Editing a nanobody against a VOC domain-containing protein

Our target is a VOC domain-containing protein, or possibly one domain of it. The site we are looking at is a set of strands and nearby loops, where aromatic and methionine side chains lie among polar ones.

Here is the target: MKNVTVSWFEIPVQNMERAIAFYETVFDCKLHRQQMGEIDMAWFPWDEAGKGAGGSLVKNDEFYLPSADGVQIYFSSENVDTEIAKVGKAGGKVLSPKKEIAPDIGFMALFMDTEGNRISLHSNQ

And here is the nanobody we start from: QVQLVESGGALVQPGGSLRLSCAASGFTSRIKLIRWYRQAPGKEREWVAGMLVPGGLISYEDSVKGRFTISRDDARNTVYLQMNSLKPEDTAVYYCNVFAGPNYWGQGTQVTVSS

Predicted starting complex, target first:
């Protein structure tokens, strides 16, 4: 049976400094700025021993455009209220506050980041 | 203790080839981004080639495309830069850079392309 997984995710941004400030505030973390030619990146903290894919914010005006209508990324959280409570003050917009999906599935929330991307959160409590 | 050691720099004639190696040791975190840079005398350090390890994306600076190839030997924990059709303009100290959370740099290896 084939197992299909994500190996790397990318969140397109138009203003890297603004986007870094937003995600660092919302996730209470430090992003690591990196560059590869014309591709500007900010890497999320990523523990390869843990579960899930690593990823980055990415800026390259030719190919990376923010969208509210694109692919949904669900970030794992201990409690989505923690992140959602910070979104407004960080400059984003709460699209859906914490909502139970189902008793054995957990909770979700939605926000718009400062770049216009629609982003999801998931937690078990 | 993290170490990056470049080797393989030499004096070669125009049109010649060299393979640079960057031996990585002492990493406790997975290597995430691998880059080669070079610095010619009196000039700023410039990016030459890079590899995004998780997805395998490889990219090159325009002036080296088709001549240089970045590669990796996971078993030996070593990164290579194969340089073909060398030009005098390629003369520089070449540096290996590895991102594994912090960025790490080697001390460089000299490549000289001259008659």
């Amino acid at each position: 049976m084939k197992n299909v997984t994500v190996s790397w995710f990318e969140i397109p941004v138009q203003n890297m400094e603004r986007a870094i400030a937003f995600y660092e505030t919302v996730f209470d973390c430090k992003l690591h700025r990196q560059q590869m030619g014309e591709i500007d990146m900010a890497w999320f903290p990523w523990d390869e021993a843990g579960k899930g894919a690593g990823g980055s914010l990415v800026k390259n005006d030719e190919f990376y455009l923010p969208s509210a209508d694109g692919v949904q990324i669900y970030f794992s959280s201990e409690n989505v209220d923690t992140e959602i409570a910070k979104v407004g003050k960080a400059g984003g917009k709460v699209l859906s506050p914490k909502k139970e999906i189902a008793p054995d599935i957990g909770f979700m929330a939605l926000f718009m980041d400062t770049e216009g991307n629609r982003i999801s959160l998931h937690s078990n409590q | 203790q993290v170490q990056l050691v470049e080797s393989g720099g030499a004096l070669v004639q125009p049109g010649g080839s060299l393979r640079l190696s960057c031996a990585a040791s002492g990493f406790t975190s997975r290597i995430k981004l691998i880059r080669w840079y070079r610095q010619a005398p009196g000039k700023e350090r410039e990016w030459v080639a890079g590899m995004l390890v998780p997805g395998g994306l490889i990219s090159y600076e325009d002036s080296v495309k088709g001549r240089f190839t970045i590669s990796r030997d996971d078993a030996r924990n070593t990164v290579y830069l194969q340089m073909n059709s060398l030009k005098p303009e390629d003369t520089a100290v070449y540096y290996c850079n590895v991102f594994a959370g912090p960025n790490y740099w080697g001390q460089g290896t000299q490549v000289t392309v001259s008659s």

Residues are numbered sequentially along each chain, with no antibody numbering scheme. On the target, the strands supply Q34, Q35, M36, M41 and W43, among others, and the loops supply residues such as W8, W46 and E48. Nobody has measured binding here, so every structure and outcome you meet is a computed prediction. We compare each mutant with the baseline, the best design so far, and its edits stay only if it becomes the new baseline.

We begin in the binder's CDR2, with S to W at position 59. The serine only grazes the target's M36. This mutant is a poorer predicted binder than the starting design. The model cannot place it on the target with confidence, so we have no contacts to explain the result.

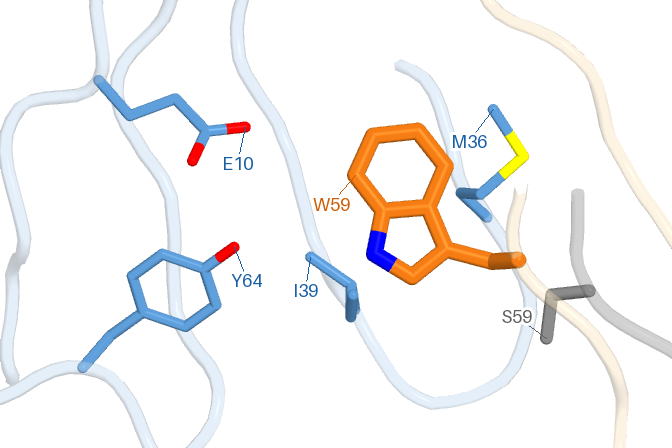
S to W at position 59, with the old side chain in gray, the new one in orange, and target residues E10, M36, I39 and Y64 in blue. Dashes in these pictures mark polar contacts in a single prediction; the text follows the consensus of the predictions, so the two can differ.

In CDR1, take R to Y at position 35. The arginine hydrogen bonds to the target's Q34 and to the backbone of Q35. Predicted binding is much weaker, and no reliable pose emerges. A rigid tyrosine ring probably cannot reproduce the bonds that arginine makes from the end of its long, flexible chain.

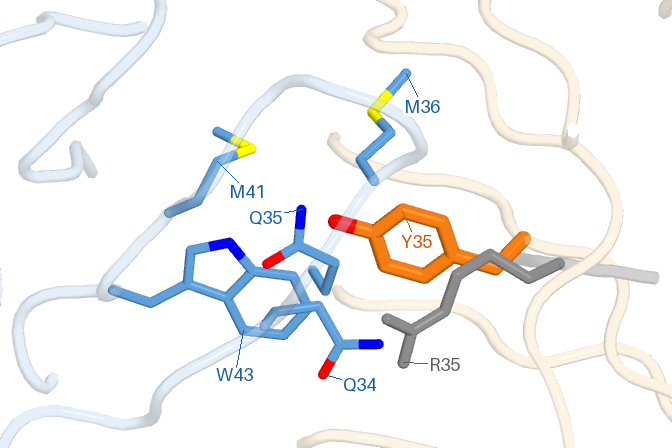
R to Y at position 35, beside target residues Q34, Q35 and M36.

The next mutant pairs L to I at position 52, in CDR2, with G to S at position 101, in CDR3. The leucine rests against the target's W8 and W43, while the glycine just brushes H32. The pair comes out ahead in the prediction and becomes our baseline. I52 now lies against target M36, M41 and W43, and S101 makes no lasting contact. Elsewhere, the binder's R35 picks up packing against M36 as its L57 loses it. Isoleucine's branching may suit the methionines better, but the edits arrive together, so we cannot credit either alone.

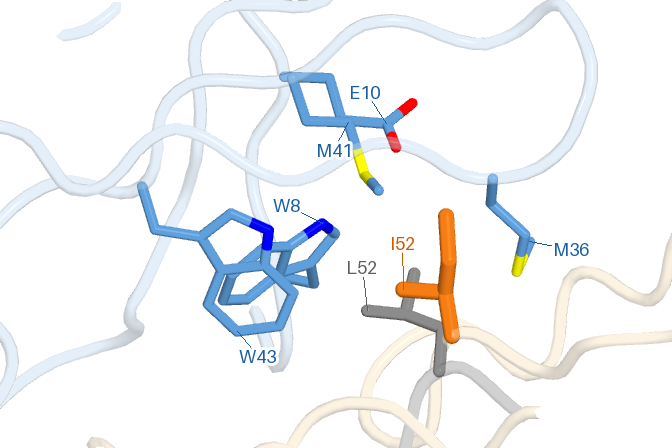
L to I at position 52, among target residues W8, M36, M41 and W43.

Now consider R to I at position 30, in CDR1. The arginine leans on the target's W46 and E48, with a backbone hydrogen bond to E48. Predicted binding is about the same, and we keep the arginine. Isoleucine touches the same residues without the hydrogen bond, which suggests that neither that bond nor the positive charge is essential.

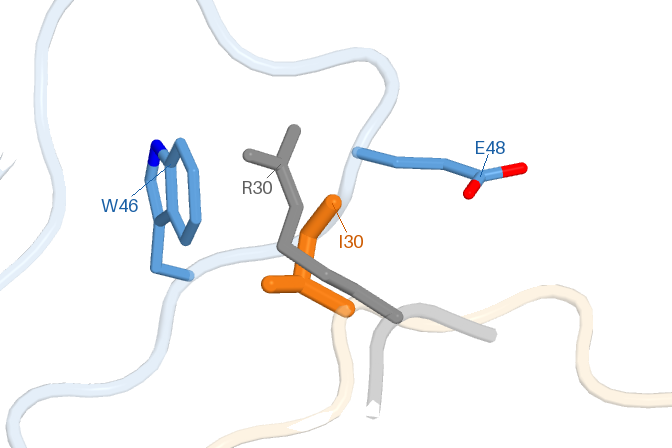
R to I at position 30, next to target residues W46 and E48.

What about R to G at position 35? In this baseline the arginine bonds to target Q34 and the Q35 backbone, and also lies along M36. The edit is predicted to destabilize the complex severely, leaving no trustworthy pose. Glycine has no side chain, so the likely cost is the loss of the hydrogen bonds and the packing together.

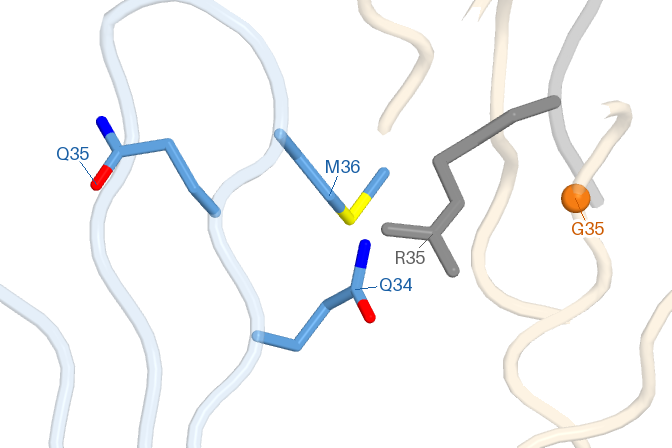
R to G at position 35, with target residues Q34, Q35 and M36.

Next come I to M at position 52 and, in CDR3, N to D at position 103. The isoleucine contacts target M36, M41 and W43, and the asparagine only skims Q34. This mutant comes out roughly level in the prediction, so neither edit is kept. M52 holds on to the methionines and trades W43 for W8, while D103 hydrogen bonds to Q34. The edits may each be neutral, or they may offset one another.

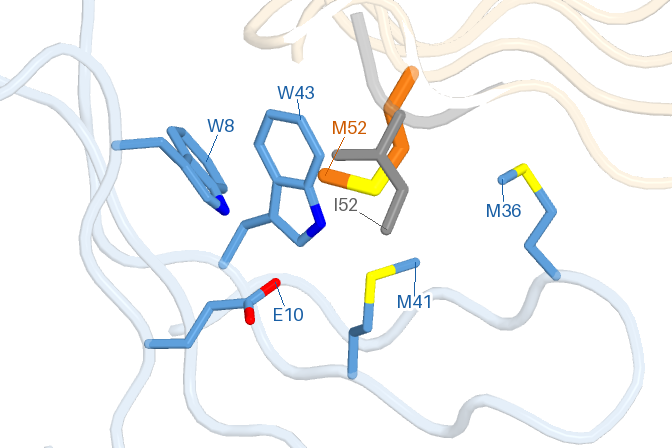
I to M at position 52, among target residues W8, M36, M41 and W43.

Back in CDR1, we have L to F at position 33. The leucine sits against the target's Q34 and M41. The result is a far poorer predicted binder, whose position on the target is uncertain. One plausible reading is that this spot suits leucine's shape, and a broad, flat ring does not fit it.

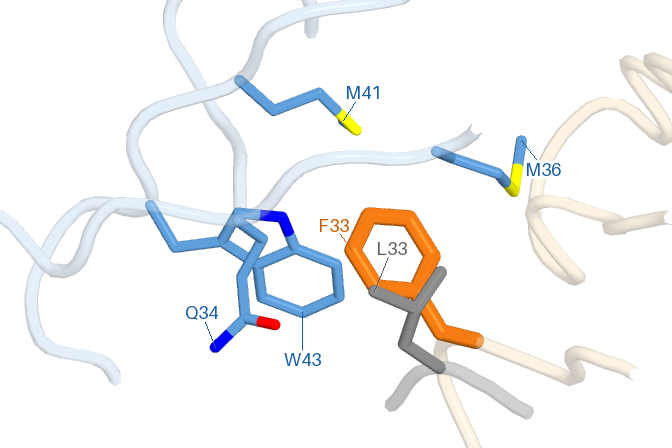
L to F at position 33, facing target residues Q34, M36, M41 and W43.

Over in CDR2 is P to S at position 54. The proline nestles against the target's tryptophans W8, W43 and W46. With serine, predicted binding is weaker. It hydrogen bonds to the backbone of target S7, but of the tryptophans it keeps only W46. The binder's R30, L33 and R35 also lose their packing against W46, M41 and M36, respectively. Proline's ring stacks well on aromatic faces, and the new bond apparently does not make up for that.

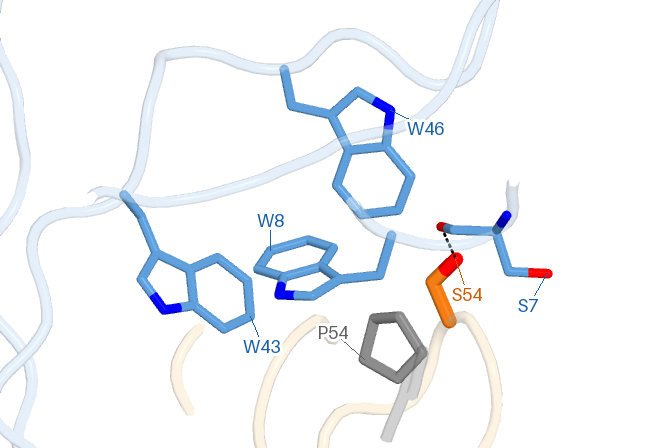
P to S at position 54, with target residues S7, W8, W43 and W46.

Another mutant combines I to M at position 34, in CDR1, with P to E at position 102, in CDR3. Neither original residue holds a contact with the target. Predicted binding is essentially unchanged, and the baseline stands. The new side chains do not engage the target either, which is probably why even an added charge makes so little difference.

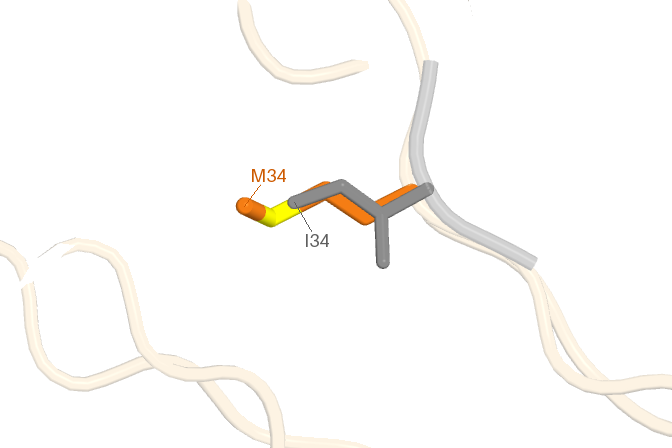
I to M at position 34, with no target residue near enough to draw.

Now try P to I at position 54, again replacing the proline that meets target W8, W43 and W46. This one falls behind in the prediction. Isoleucine reaches S7, W8 and W46 but misses W43, and the binder's R30, L33 and R35 lose the same packing as they do with serine. So being nonpolar seems insufficient; proline's compact ring or its restraint on the loop may be what counts.

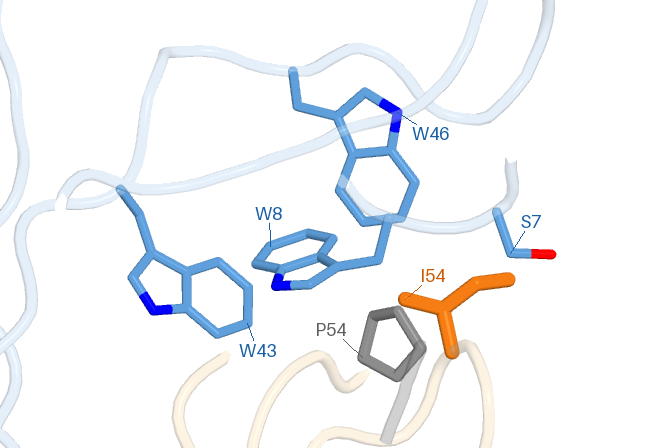
P to I at position 54, beside target residues S7, W8, W43 and W46.

Also in CDR2 is G to D at position 50. The glycine makes only glancing contact with the target's M36. Predicted binding is far weaker, and the model finds no convincing pose. A glycine can matter for the room it leaves: aspartate probably crowds the methionine and puts a charge where water cannot easily reach it.

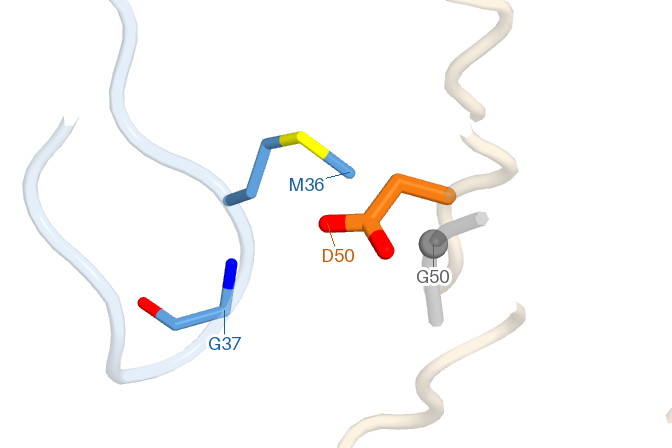
G to D at position 50, near target residues M36 and G37.

Then there is P to V at position 54, where the proline lies against target W8, W43 and W46. The edit is predicted to destabilize the complex. Valine touches S7 and W46, letting go of W8 and W43, and the binder's L33 comes away from target M41. Since valine is close to proline in size, this points toward the ring itself as the useful feature.

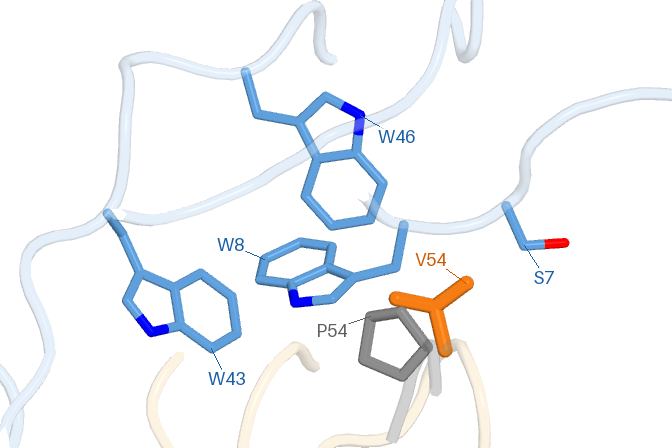
P to V at position 54, with target residues S7, W8, W43 and W46.

We turn to L to W at position 33, replacing the leucine that touches target Q34 and M41. The mutant comes out far behind in the prediction, with no dependable pose. As with phenylalanine, a large aromatic side chain is probably a poor match for the space leucine fills.

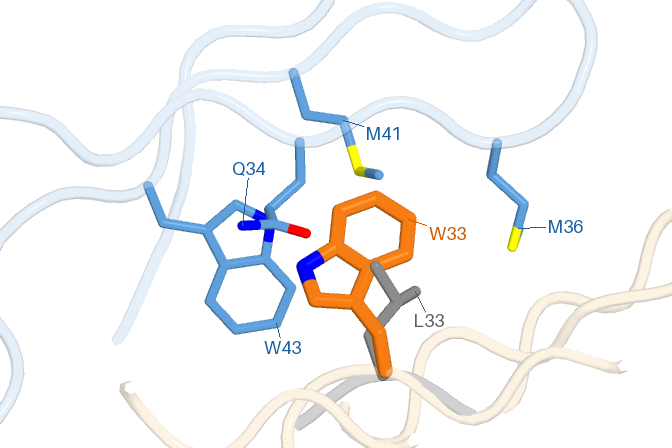
L to W at position 33, laid onto the baseline's pose beside target residues Q34, M36, M41 and W43.

With L to N at position 33, that same leucine against target Q34 and M41 gives way to a polar residue of similar size. This is a much poorer predicted binder, and it too cannot be placed reliably. Excess bulk cannot be the explanation here. Taken together, the substitutions suggest that the position needs both leucine's shape and its nonpolar surface.

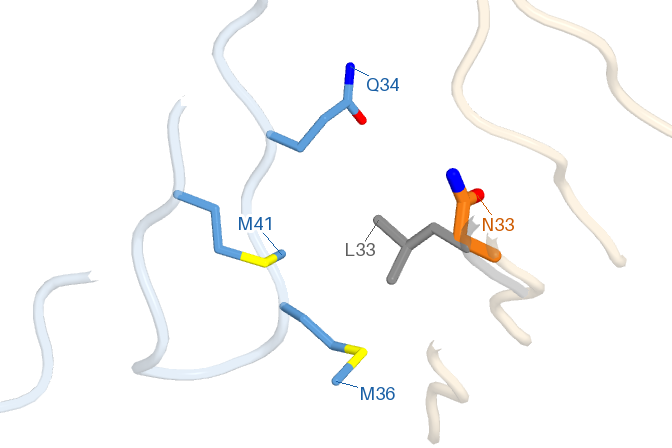
L to N at position 33, laid onto the baseline's pose beside target residues Q34, M36 and M41.

Consider R to V at position 35. The arginine, you recall, hydrogen bonds to target Q34 and the Q35 backbone while resting on M36. Predicted binding is sharply weaker, and the pose is unresolved. Valine could offer a methionine some nonpolar surface, but it is short and its side chain cannot hydrogen bond. Like tyrosine and glycine, it presumably lacks arginine's combination of reach and donor groups.

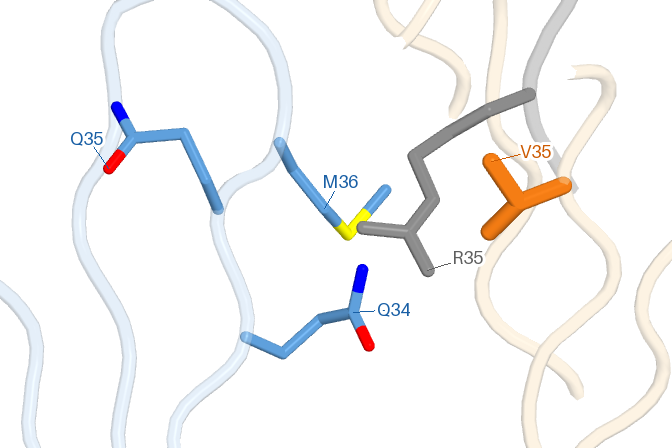
R to V at position 35, next to target residues Q34, Q35 and M36.

In CDR3, we have F to W at position 99. The baseline's phenylalanine presses against the target's Q34 and W43. This edit is predicted to stabilize the complex, and we carry it forward. Tryptophan keeps those partners and also reaches H32, so the gain likely comes from a larger ring covering more of the strand surface.

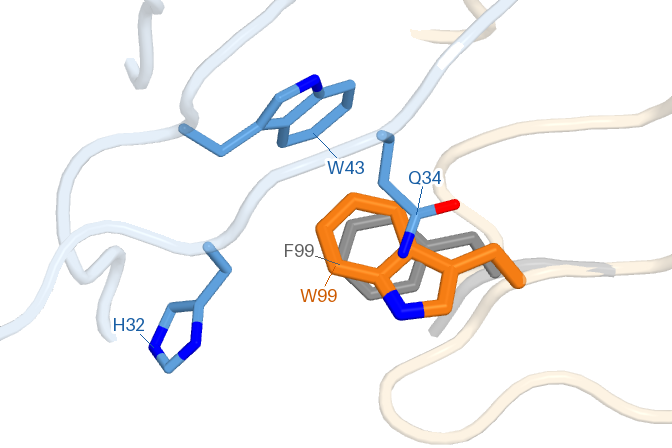
F to W at position 99, with target residues H32, Q34 and W43.

On this baseline comes S to W at position 59, where the serine is only lightly in touch with target M36 and I39. The mutant is a better predicted binder and becomes the baseline. W59 settles against M36, I39, F63 and Y64, a nonpolar and aromatic patch well suited to an indole ring. The binder's N103 gains a hydrogen bond to Q34, while its R30 loses the backbone bond to E48 and its I52 parts from M36. Notice that the very same edit weakens predicted binding in the starting design. The intervening edits at 52, 99 and 101 may seat the binder so that the tryptophan fits, though we cannot say which is responsible.

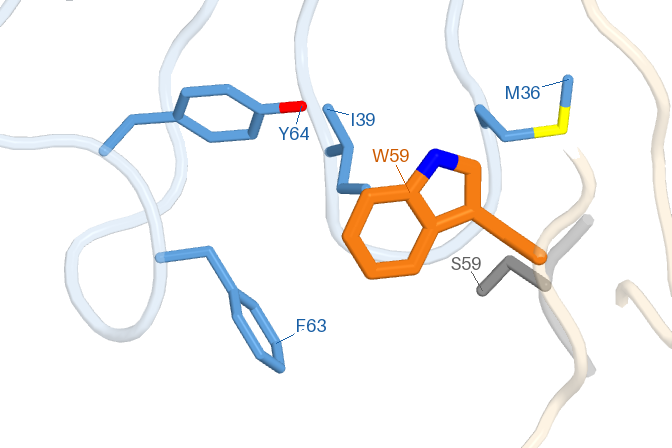
S to W at position 59, among target residues M36, I39, F63 and Y64.

With those tryptophans in place, we revisit P to V at position 54. The proline still contacts target W8, W43 and W46. Predicted binding is weaker. Valine retains W8 and W46 but not W43; the binder's I52 also loses target M41, and its W59 loses F63. Every replacement for this proline gives up W43, which makes that contact a likely part of its value.

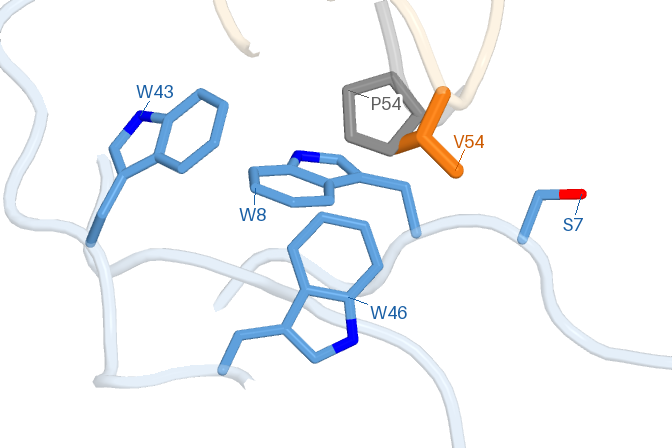
P to V at position 54, near target residues S7, W8, W43 and W46.

Further along CDR2 is L to V at position 57. The leucine sits at the very edge of contact with target E10 and Y64. The prediction puts this mutant about even with the baseline, so leucine stays. Valine makes no persistent contact, and the hydrogen bond from the binder's N103 to target Q34 disappears. Neither loss appears to matter much.

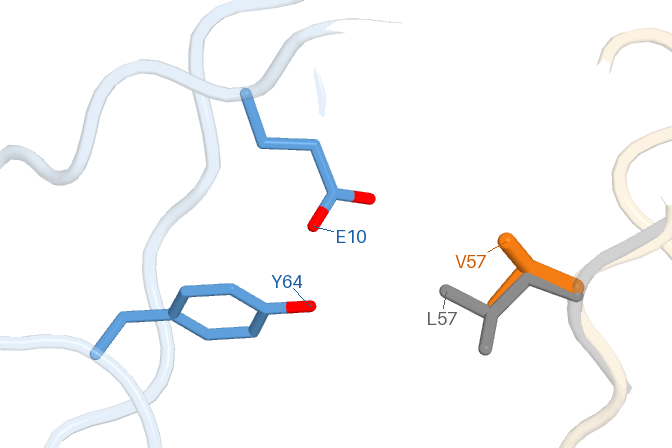
L to V at position 57, with target residues E10 and Y64.

The best design overall therefore carries L to I at position 52, S to W at position 59, F to W at position 99 and G to S at position 101. It is a far better predicted binder than the start, although confidence in its modelled interface is only moderate.

Its sequence is: QVQLVESGGALVQPGGSLRLSCAASGFTSRIKLIRWYRQAPGKEREWVAGMIVPGGLIWYEDSVKGRFTISRDDARNTVYLQMNSLKPEDTAVYYCNVWASPNYWGQGTQVTVSS

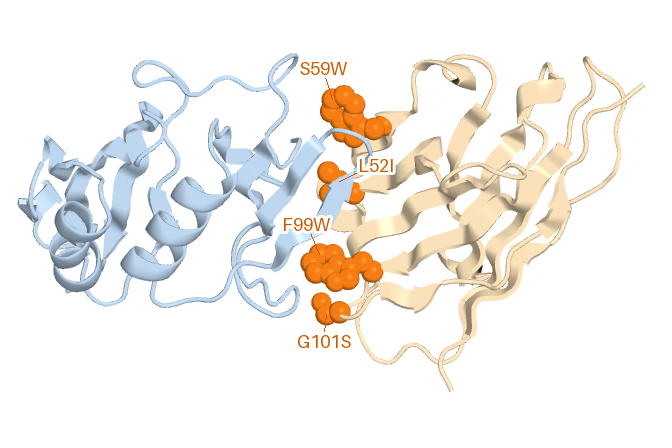
The whole final complex, with the target in pale blue, the binder in pale orange, and side chains that differ from the start as orange spheres.

So what does this target want from a binder? The predictions favor an arginine at binder position 35, bonding to target Q34 and the Q35 backbone, surrounded by closely fitted nonpolar residues. That means leucine at 33 against Q34 and M41, proline at 54 against W8, W43 and W46, and a nonpolar side chain such as isoleucine at 52 near M41 and W43. They favor tryptophan at 99, spanning H32, Q34 and W43, and, once the other kept edits are present, tryptophan at 59 against M36, I39, F63 and Y64. The binder's framework W47 also covers target M36 and G37, though no mutant tests it.

Binder positions 30, 34, 57, 102 and 103 look tolerant of the edits tried, some of them only in pairs. What the predictions disfavor is replacing the binder's R35 or P54, putting an aromatic or polar residue at 33, or bringing aspartate into the space that glycine leaves at 50.